Nanobody designs against an Aeromonas RelE/ParE family toxin

The target was a type II toxin-antitoxin system RelE/ParE family toxin from Aeromonas.

Target sequence, possibly a single domain of the protein: MSNLKIETANNQVVKCLRDLPEWVGQQFMVELESIASGHQPSMEIEHLTSVGKGVIELKINGRPAYRCVYTTKIEGKIVILHAFKKTKNGPDVHNCDVAKQRLKNL

Starting nanobody, numbered sequentially along the chain: QVQLQESGGGLVQAGGSLRLSCAASERALDGLTMGWFRQGPGKEREFAAAIITVSSITYYADSVKGRFTISRDNDKNTVYLQMNSLKPDDTAVYYCAASNSFTSPGKEFDKGFDYWGQGTQVTVSS

Structure prediction before any mutation:
């Protein structure tokens, strides 16, 4: 059984991941590798149906909290659409719009 | 597209050390997974070490764990392989490789890497 390949949607996503604290980026990447190997997410998740079918948000909770958004739309791949620090409570229209735009460009 | 150029190979006595360098061009390495592979005389190419540059997560083959260290310098767009406690069995051509994927090396290590350098020879004498 082949593992899914983990890619970013574009170079801006690489920057988003790099801008997170190193331990945050590492935890998201470890989680994505586990998911790519066929395991269920161990982090809390949310299905972002407003962004698109099959779009999932991984959550690192706390103060501050962090998010990583990915899709399995492309067969054989996990594509990371966005990663960010949560700056406000409640719906995050801007970050969802960013992820949605990147999903459309796939 | 990324171009890779290895350097730092040579002849070294058993127990000695070498540091290999891999300069990347055409693209910043922070968007890549970088790896080192080696091919000894009459052997298949094998995985040695890799780094997922965006997260600094590293992987090593069992045969080199504790002796080899992969690292990077983003300002120089260069990846290094520090090789300590070298043995004659470490004699090989060492290849730098890169992947757009951030997936850890699997069973088919070399199939996950799309870009390859030309290789640098390391010879470890008794």
């Amino acid at each position: 059984m082949s593992n899914l390949k983990i890619e970013t949607a574009n170079n801006q996503v690489v920057k988003c991941l790099r801008d997170l604290p190193e331990w945050v980026g590492q935890q998201f990447m470890v989680e994505l590798e586990s998911i790519a190997s066929g395991h269920q997410p161990s982090m809390e998740i949310e299905h972002l149906t407003s962004v698109g079918k099959g779009v999932i948000e991984l959550k690192i909770n706390g103060r501050p909290a962090y998010r990583c958004v990915y899709t399995t739309k492309i067969e054989g791949k996990i594509v990371i659409l966005h990663a960010f620090k949560k700056t406000k409570n409640g719906p995050d229209v801007h970050n969802c719009d960013v992820a949605k735009q990147r999903l459309k460009n796939l | 597209q990324v171009q890779l150029q290895e350097s730092g190979g040579g002849l070294v006595q058993a127990g000695g050390s070498l540091r290999l360098s891999c300069a990347a061009s055409e693209r910043a390495l922070d968007g890549l997974t970088m790896g080192w592979f080696r091919q000894g005389p009459g052997k298949e190419r094998e995985f040695a070490a890799a780094i997922i540059t965006v997260s600094s997560i590293t992987y090593y083959a069992d045969s080199v764990k504790g002796r080899f260290t992969i690292s990077r310098d983003n300002d120089k767009n260069t990846v290094y392989l520090q090789m300590n406690s070298l043995k004659p069995d470490d004699t090989a051509v060492y290849y730098c490789a890169a992947s757009n994927s951030f997936t850890s090396p699997g069973k088919e290590f070399d199939k996950g890497f799309d870009y390859w350098g030309q290789g640098t020879q390391v010879t470890v004498s008794s």

All structures and binding outcomes described here came from computation, and none was measured.

Step 1 changed the nanobody's R to T at position 27, in CDR1, where the arginine only grazed the target's N11. Predicted affinity was essentially unchanged, and the starting design remained the reference. Threonine made no lasting contact, which suggested that this position contributed little.

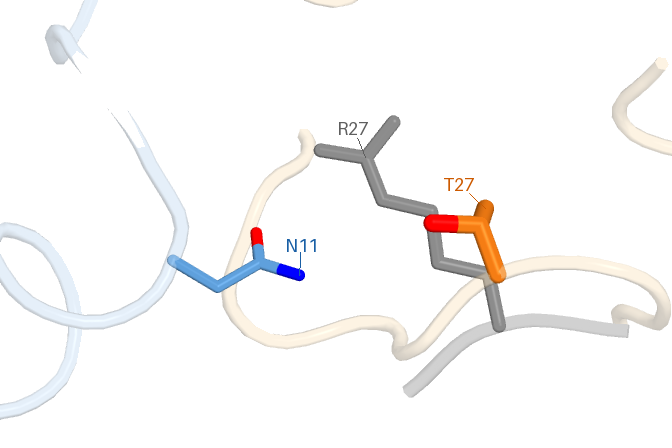
R to T at position 27 beside the target's N11, with the old side chain gray, the new one orange and target residues blue. Throughout, dashed lines are the polar contacts of just the one model drawn; some don't hold up in repeat predictions, and the text doesn't count them.

Step 2 combined D to R at position 30, in CDR1, with V to Y at position 54, in CDR2. D30 had formed a salt bridge with the target's R18, and V54 had rested against V14, L17 and R18 on the same helix. The variant was predicted to bind far worse, and both mutations were dropped. It could not be placed reliably on the target. An arginine facing R18 could have been repelled, and tyrosine could have been too bulky for the valine's site, but the effects were not separated.

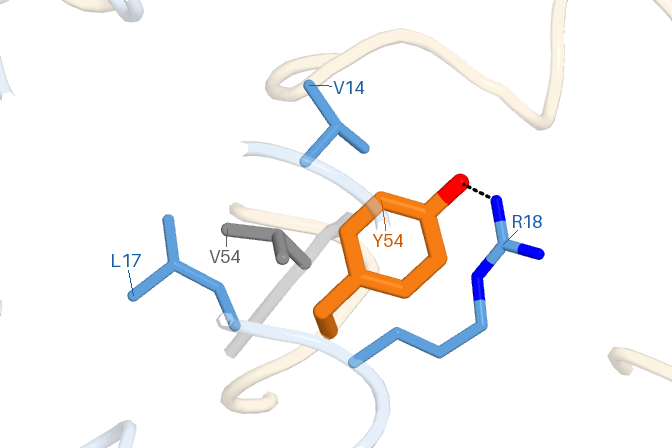
V to Y at position 54, with the target's V14, L17 and R18.

Step 3 tried I to T at position 52, a CDR2 residue in marginal contact with the target's E33. The predicted effect was strongly negative, and the reference stood. No dependable binding pose emerged. So slight a contact did not explain the loss; the hydrophobic isoleucine may have supported the shape of the binding loops.

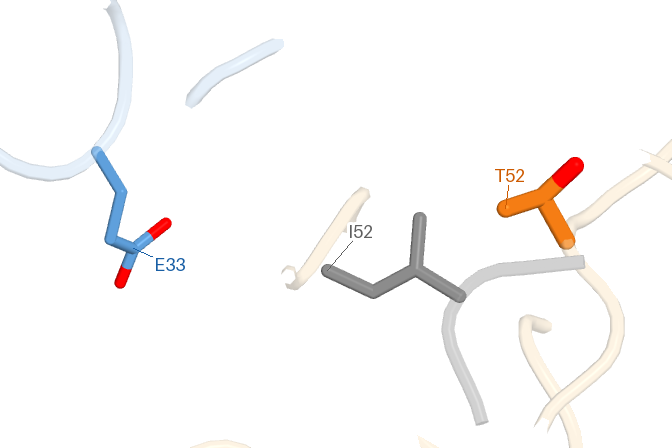
I to T at position 52, with the target's E33.

Step 4 made two CDR1 mutations, L to S at position 29 and D to N at position 30. L29 had no regular contact with the target, while D30 held the salt bridge to R18. The pair came out ahead in the prediction and became the reference. S29 made a backbone hydrogen bond to the target's R18, and N30 hydrogen-bonded to R18 while lying against N11. The nanobody's I52 and V54 both reached the target's M29, although hydrogen bonds to Q26 and I6 were lost and the nanobody's R72 came near the like-charged R18. The interface seemed to have resettled, with neither mutation individually responsible as far as could be told.

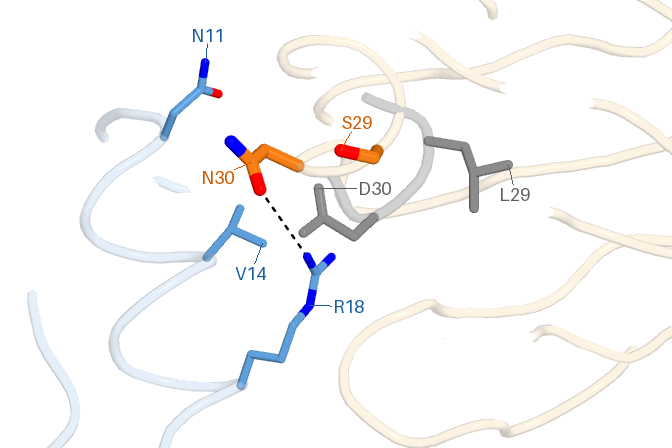
L to S at position 29 and D to N at position 30, with the target's N11, V14 and R18.

Step 5 paired S to A at position 55, in CDR2, with G to E at position 112, in CDR3. S55 had lain against the target's Q26 and M29, and G112 had no persistent contact. The prediction was about level, so neither was kept. E112 formed a salt bridge with the target's K5, but A55 touched only Q26, I52 left M29, and the nanobody's Y59 lost its hydrogen bond to E33. The gains and losses may have cancelled.

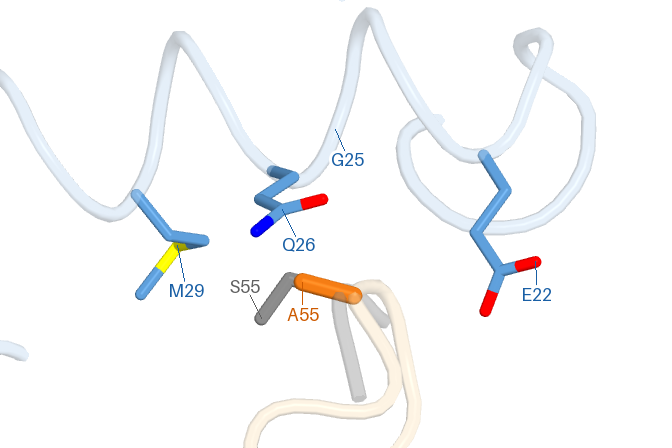
S to A at position 55, with the target's E22, G25, Q26 and M29.

Step 6 changed T to V at position 103, in CDR3, where threonine brushed the target's L4 and K5. Predicted affinity fell, and the mutation was set aside. Valine held no contact. The nanobody's F102 regained the target's I6, but S55 lost M29 and S101 lost E7. Swapping a hydroxyl for a methyl may have shifted the loop unfavorably in this design.

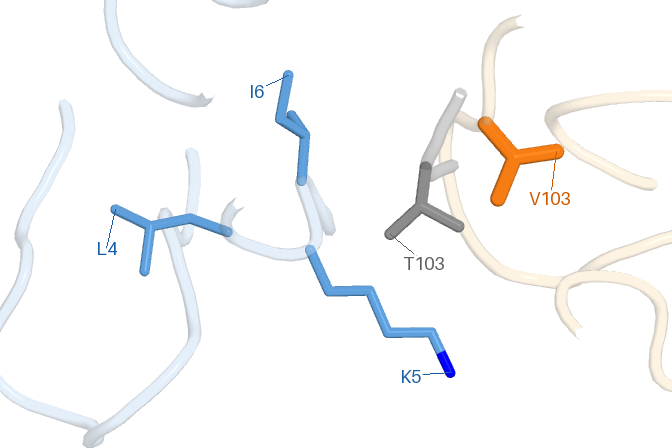
T to V at position 103, with the target's L4, K5 and I6.

Step 7 combined A to G at position 28, in CDR1, with F to Y at position 102, in CDR3. A28 had no stable contact. F102 had made a backbone-to-backbone hydrogen bond with I6 on the target's strand and leaned against E33. The variant came out behind in the prediction and was discarded. Y102 kept those interactions, added contact with I6 and hydrogen-bonded to E33, while the nanobody's R72 gained a salt bridge with E22. G28 remained out of contact. These additions did not explain the decline, though glycine could have loosened CDR1.

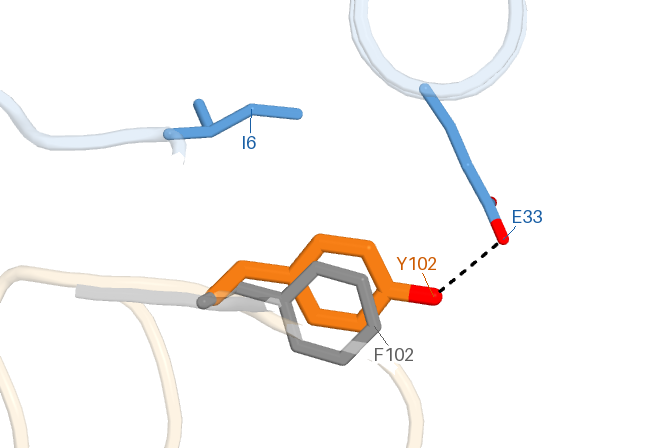
F to Y at position 102, with the target's I6 and E33.

Step 8 introduced G to I at position 31, in CDR1, and N to D at position 100, in CDR3. G31 had skimmed the target's V14 and R18, and N100 had skimmed E7, T8 and N11. The predicted effect was positive, and this became the reference. Both new residues stayed peripheral, I31 near V14 and R18 and D100 near I6 and E7, while the nanobody's I57 gained contact with the target's M29. An indirect effect on loop shape was plausible, but could not be assigned to either mutation.

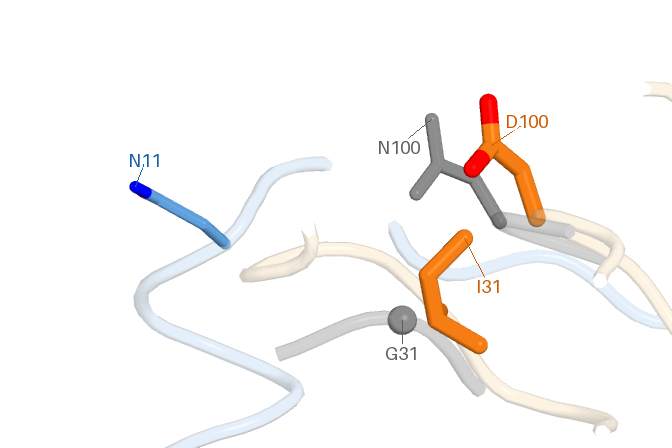
G to I at position 31 and N to D at position 100, with the target's N11.

Step 9 tested N to L at position 30 with I to E at position 52. N30 now sat against the target's N11 and hydrogen-bonded to its backbone, and I52 touched M29. The variant was predicted to bind worse and was not adopted. L30 contacted N10 and N11 without the hydrogen bond, and E52 lay close to the target's E33. The nanobody's V54 traded R18 for G25, I57 lost M29, and S104 lost a hydrogen bond to E33. Either the missing polar group at 30 or repulsion between the glutamates could have contributed.

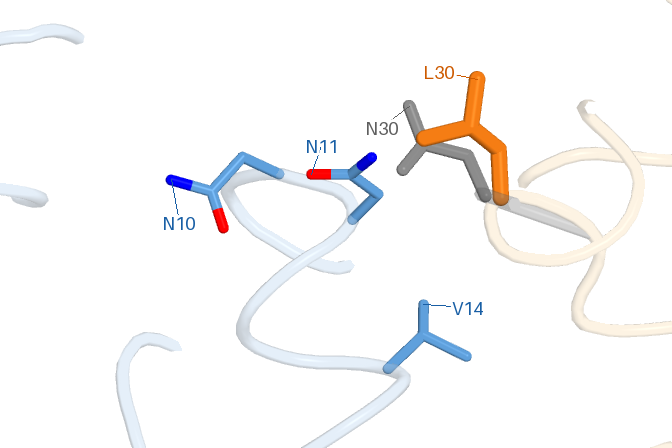
N to L at position 30, with the target's N10, N11 and V14.

Step 10 made S to L at position 29, restoring the original residue, and T to G at position 53, in CDR2. S29 had rested against the target's N11, and T53 had hydrogen-bonded to R18. Predicted affinity fell sharply, leaving the reference in place. The variant had no trustworthy pose. Leucine may no longer have fitted, or glycine may have cost CDR2 both a hydrogen bond and some rigidity.

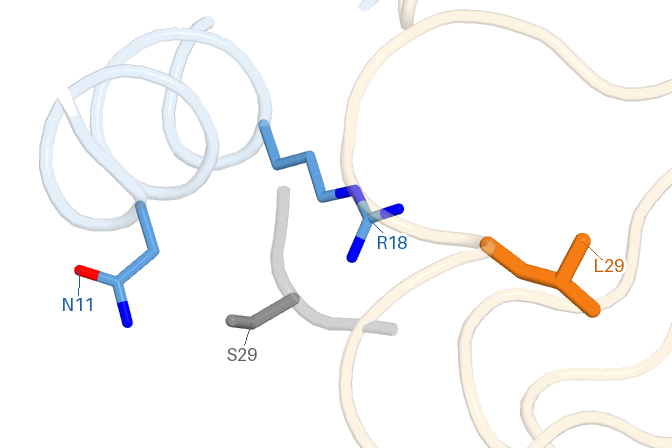
S to L at position 29, overlaid on the earlier design's pose, with the target's N11 and R18.

Step 11 returned to S to A at position 55, this time alone. The serine lay against the target's Q26 and M29. The variant was predicted to bind better and became the reference. A55 kept both contacts and added a backbone hydrogen bond to Q26, although V54 lost M29. A small nonpolar side chain probably let the backbone settle against this helix. The level result in step 5 may have reflected the accompanying mutation or the earlier background.

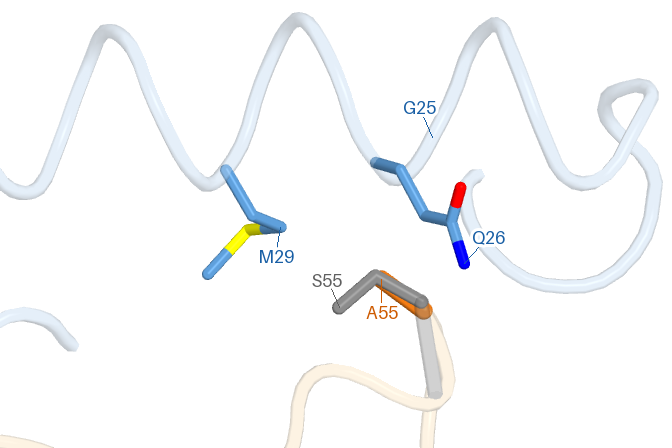
S to A at position 55, with the target's G25, Q26 and M29.

Step 12 paired F to Y at position 102 with K to S at position 111, also in CDR3. F102 still bonded to the backbone of the target's I6 and touched E33, while K111 had no sustained contact. The predicted effect was negative, and neither was retained. Y102 kept the backbone bond and lay against I6, M29 and E33; S111 stayed clear of the target. The nanobody's L32 moved from I6 to T8, and V54 regained M29 as I52 and I57 lost it. This reshuffling gave no clear cause for the decline.

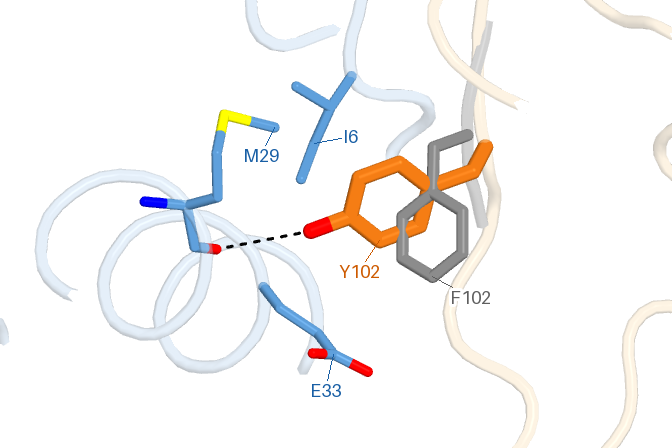
F to Y at position 102, with the target's I6, M29 and E33.

Step 13 combined A to G at position 28 with N to S at position 30. A28 was out of contact, and N30 touched the target's N11 and bonded to its backbone. Predicted affinity held about steady, and the reference was unchanged. G28 made no contact and S30 only brushed N11 and V14. The nanobody's T53 gained a hydrogen bond to R18, while I52 lost M29. A small, neutral polar residue appeared tolerable at 30, perhaps helped by the bond from T53.

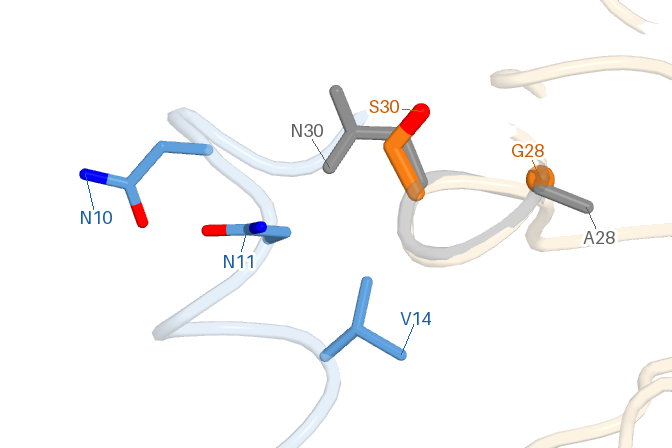
A to G at position 28 and N to S at position 30, with the target's N10, N11 and V14.

Step 14 isolated F to Y at position 102, the residue beside the target's I6 and E33. It came out roughly even in the prediction and was not kept. Y102 again held the backbone bond and contacted I6, M29 and E33. The nanobody's S101 gained a hydrogen bond to E7, L32 moved from I6 to T8, and V54 replaced I52 against M29, while N30 eased away from N11. Either aromatic residue seemed acceptable. By comparison, the loss in step 12 pointed to the mutation at 111, possibly acting through loop shape or charge.

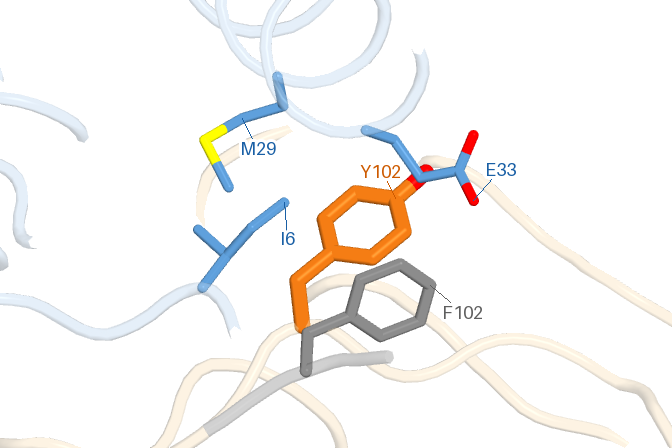
F to Y at position 102, with the target's I6, M29 and E33.

Step 15 brought together S to G at position 56, in CDR2, F to Y at position 102 and T to V at position 103. S56 had hydrogen-bonded to the target's E22, F102 had engaged I6 and E33, and T103 had touched K5. Predicted affinity rose, and all three were carried forward. G56 only grazed E22 and Q26, Y102 kept the backbone bond while spanning I6, M29 and E33, and V103 made no lasting contact. The nanobody's N30 gained N10 and L32 gained E7 and T8, whereas I52 and I57 lost M29 and Y59 lost E33. Since tyrosine alone had been neutral and valine alone unfavorable in an earlier design, glycine may have let CDR2 relax, but the gain could equally have required the combination.

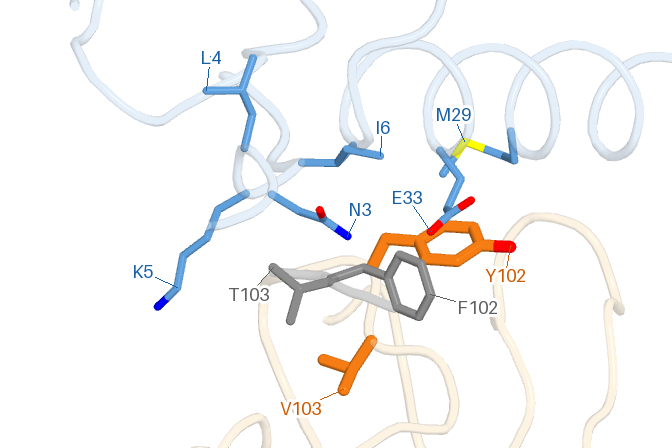
F to Y at position 102 and T to V at position 103, with target residues including K5, I6, M29 and E33.

Step 16 changed N to D at position 30, back to the starting residue. N30 lay against the target's N10 and hydrogen-bonded to the backbone of N11. The variant came out far behind in the prediction and was rejected. D30 kept the hydrogen bond and touched N11 instead of N10, but did not recover its original salt bridge with R18. The contacts changed too little to explain the size of the loss; an unpartnered charge at the interface was a possible cause.

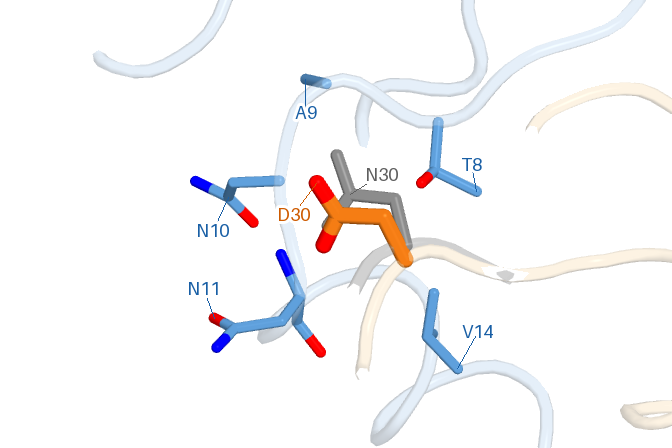
N to D at position 30, with the target's T8, A9, N10, N11 and V14.

Step 17 combined L to Q at position 32, in CDR1, with V to D at position 54. L32 had lain along the target's E7 and T8, and V54 against V14, L17 and M29. The variant was predicted to bind much worse, and the reference stood. No reliable pose was found. Burying aspartate among hydrophobic side chains would probably have been costly, though the loss of leucine could also have mattered.

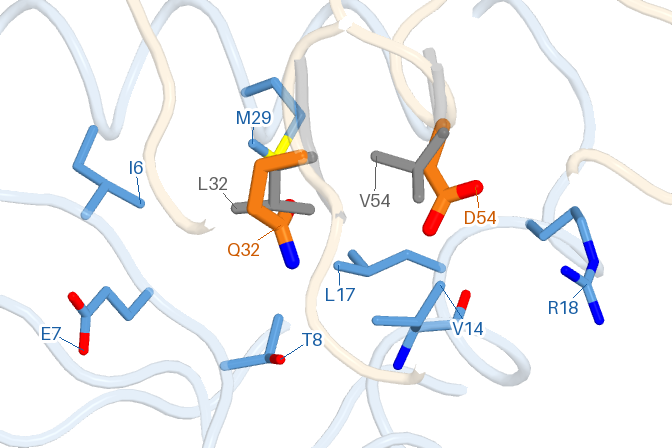
L to Q at position 32 and V to D at position 54, overlaid on the earlier design's pose, with target residues including E7, T8, V14, L17 and M29.

The best design was the one from step 15, predicted to bind far better than the start and modelled with a confident interface. It carried S29, N30, I31, A55, G56, D100, Y102 and V103 in place of the original residues.

Its sequence was: QVQLQESGGGLVQAGGSLRLSCAASERASNILTMGWFRQGPGKEREFAAAIITVAGITYYADSVKGRFTISRDNDKNTVYLQMNSLKPDDTAVYYCAASDSYVSPGKEFDKGFDYWGQGTQVTVSS

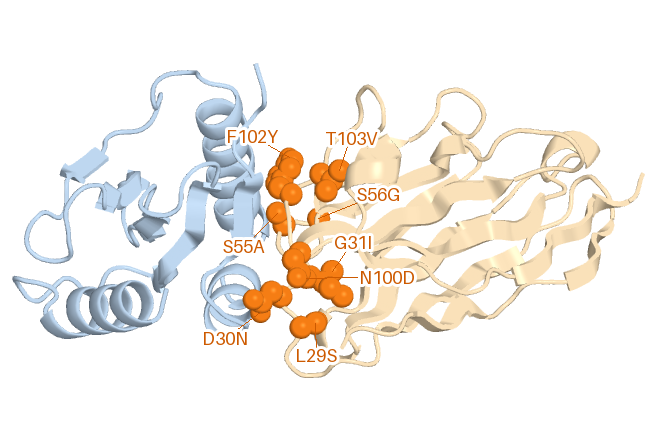
The final complex, with the target pale blue, the nanobody pale orange and side chains that differ from the start as orange spheres.

The predictions favored a binder that covered the target's hydrophobic V14, L17 and M29 while holding the neighboring strand. On the helices, that meant a compact nonpolar residue at nanobody position 54, and alanine at 55 with its backbone bonded to Q26. The nanobody's I57 also touched Q26, and in the framework R72 paired with the target's E22 and N74 lay against R18. Along the strand, the favored designs had an aromatic residue at 102 bonded to the backbone of I6, leucine at 32 against E7 and T8, and serine at 101 bonded to E7. Position 30, beside the target's N10 and N11, was best served by a neutral polar residue such as asparagine.

The clearest things to avoid, by the predictions, were threonine in place of I52 and aspartate at 30 once its salt bridge to R18 had gone. Bulk or charge at 54, glutamate at 52, glutamine at 32, glycine at 53 and serine at 111 were also suspect, though each was tested only alongside another mutation. Added contacts alone were a poor guide to predicted affinity, and the mutations at 55, 102 and 103 fared differently depending on the rest of the design.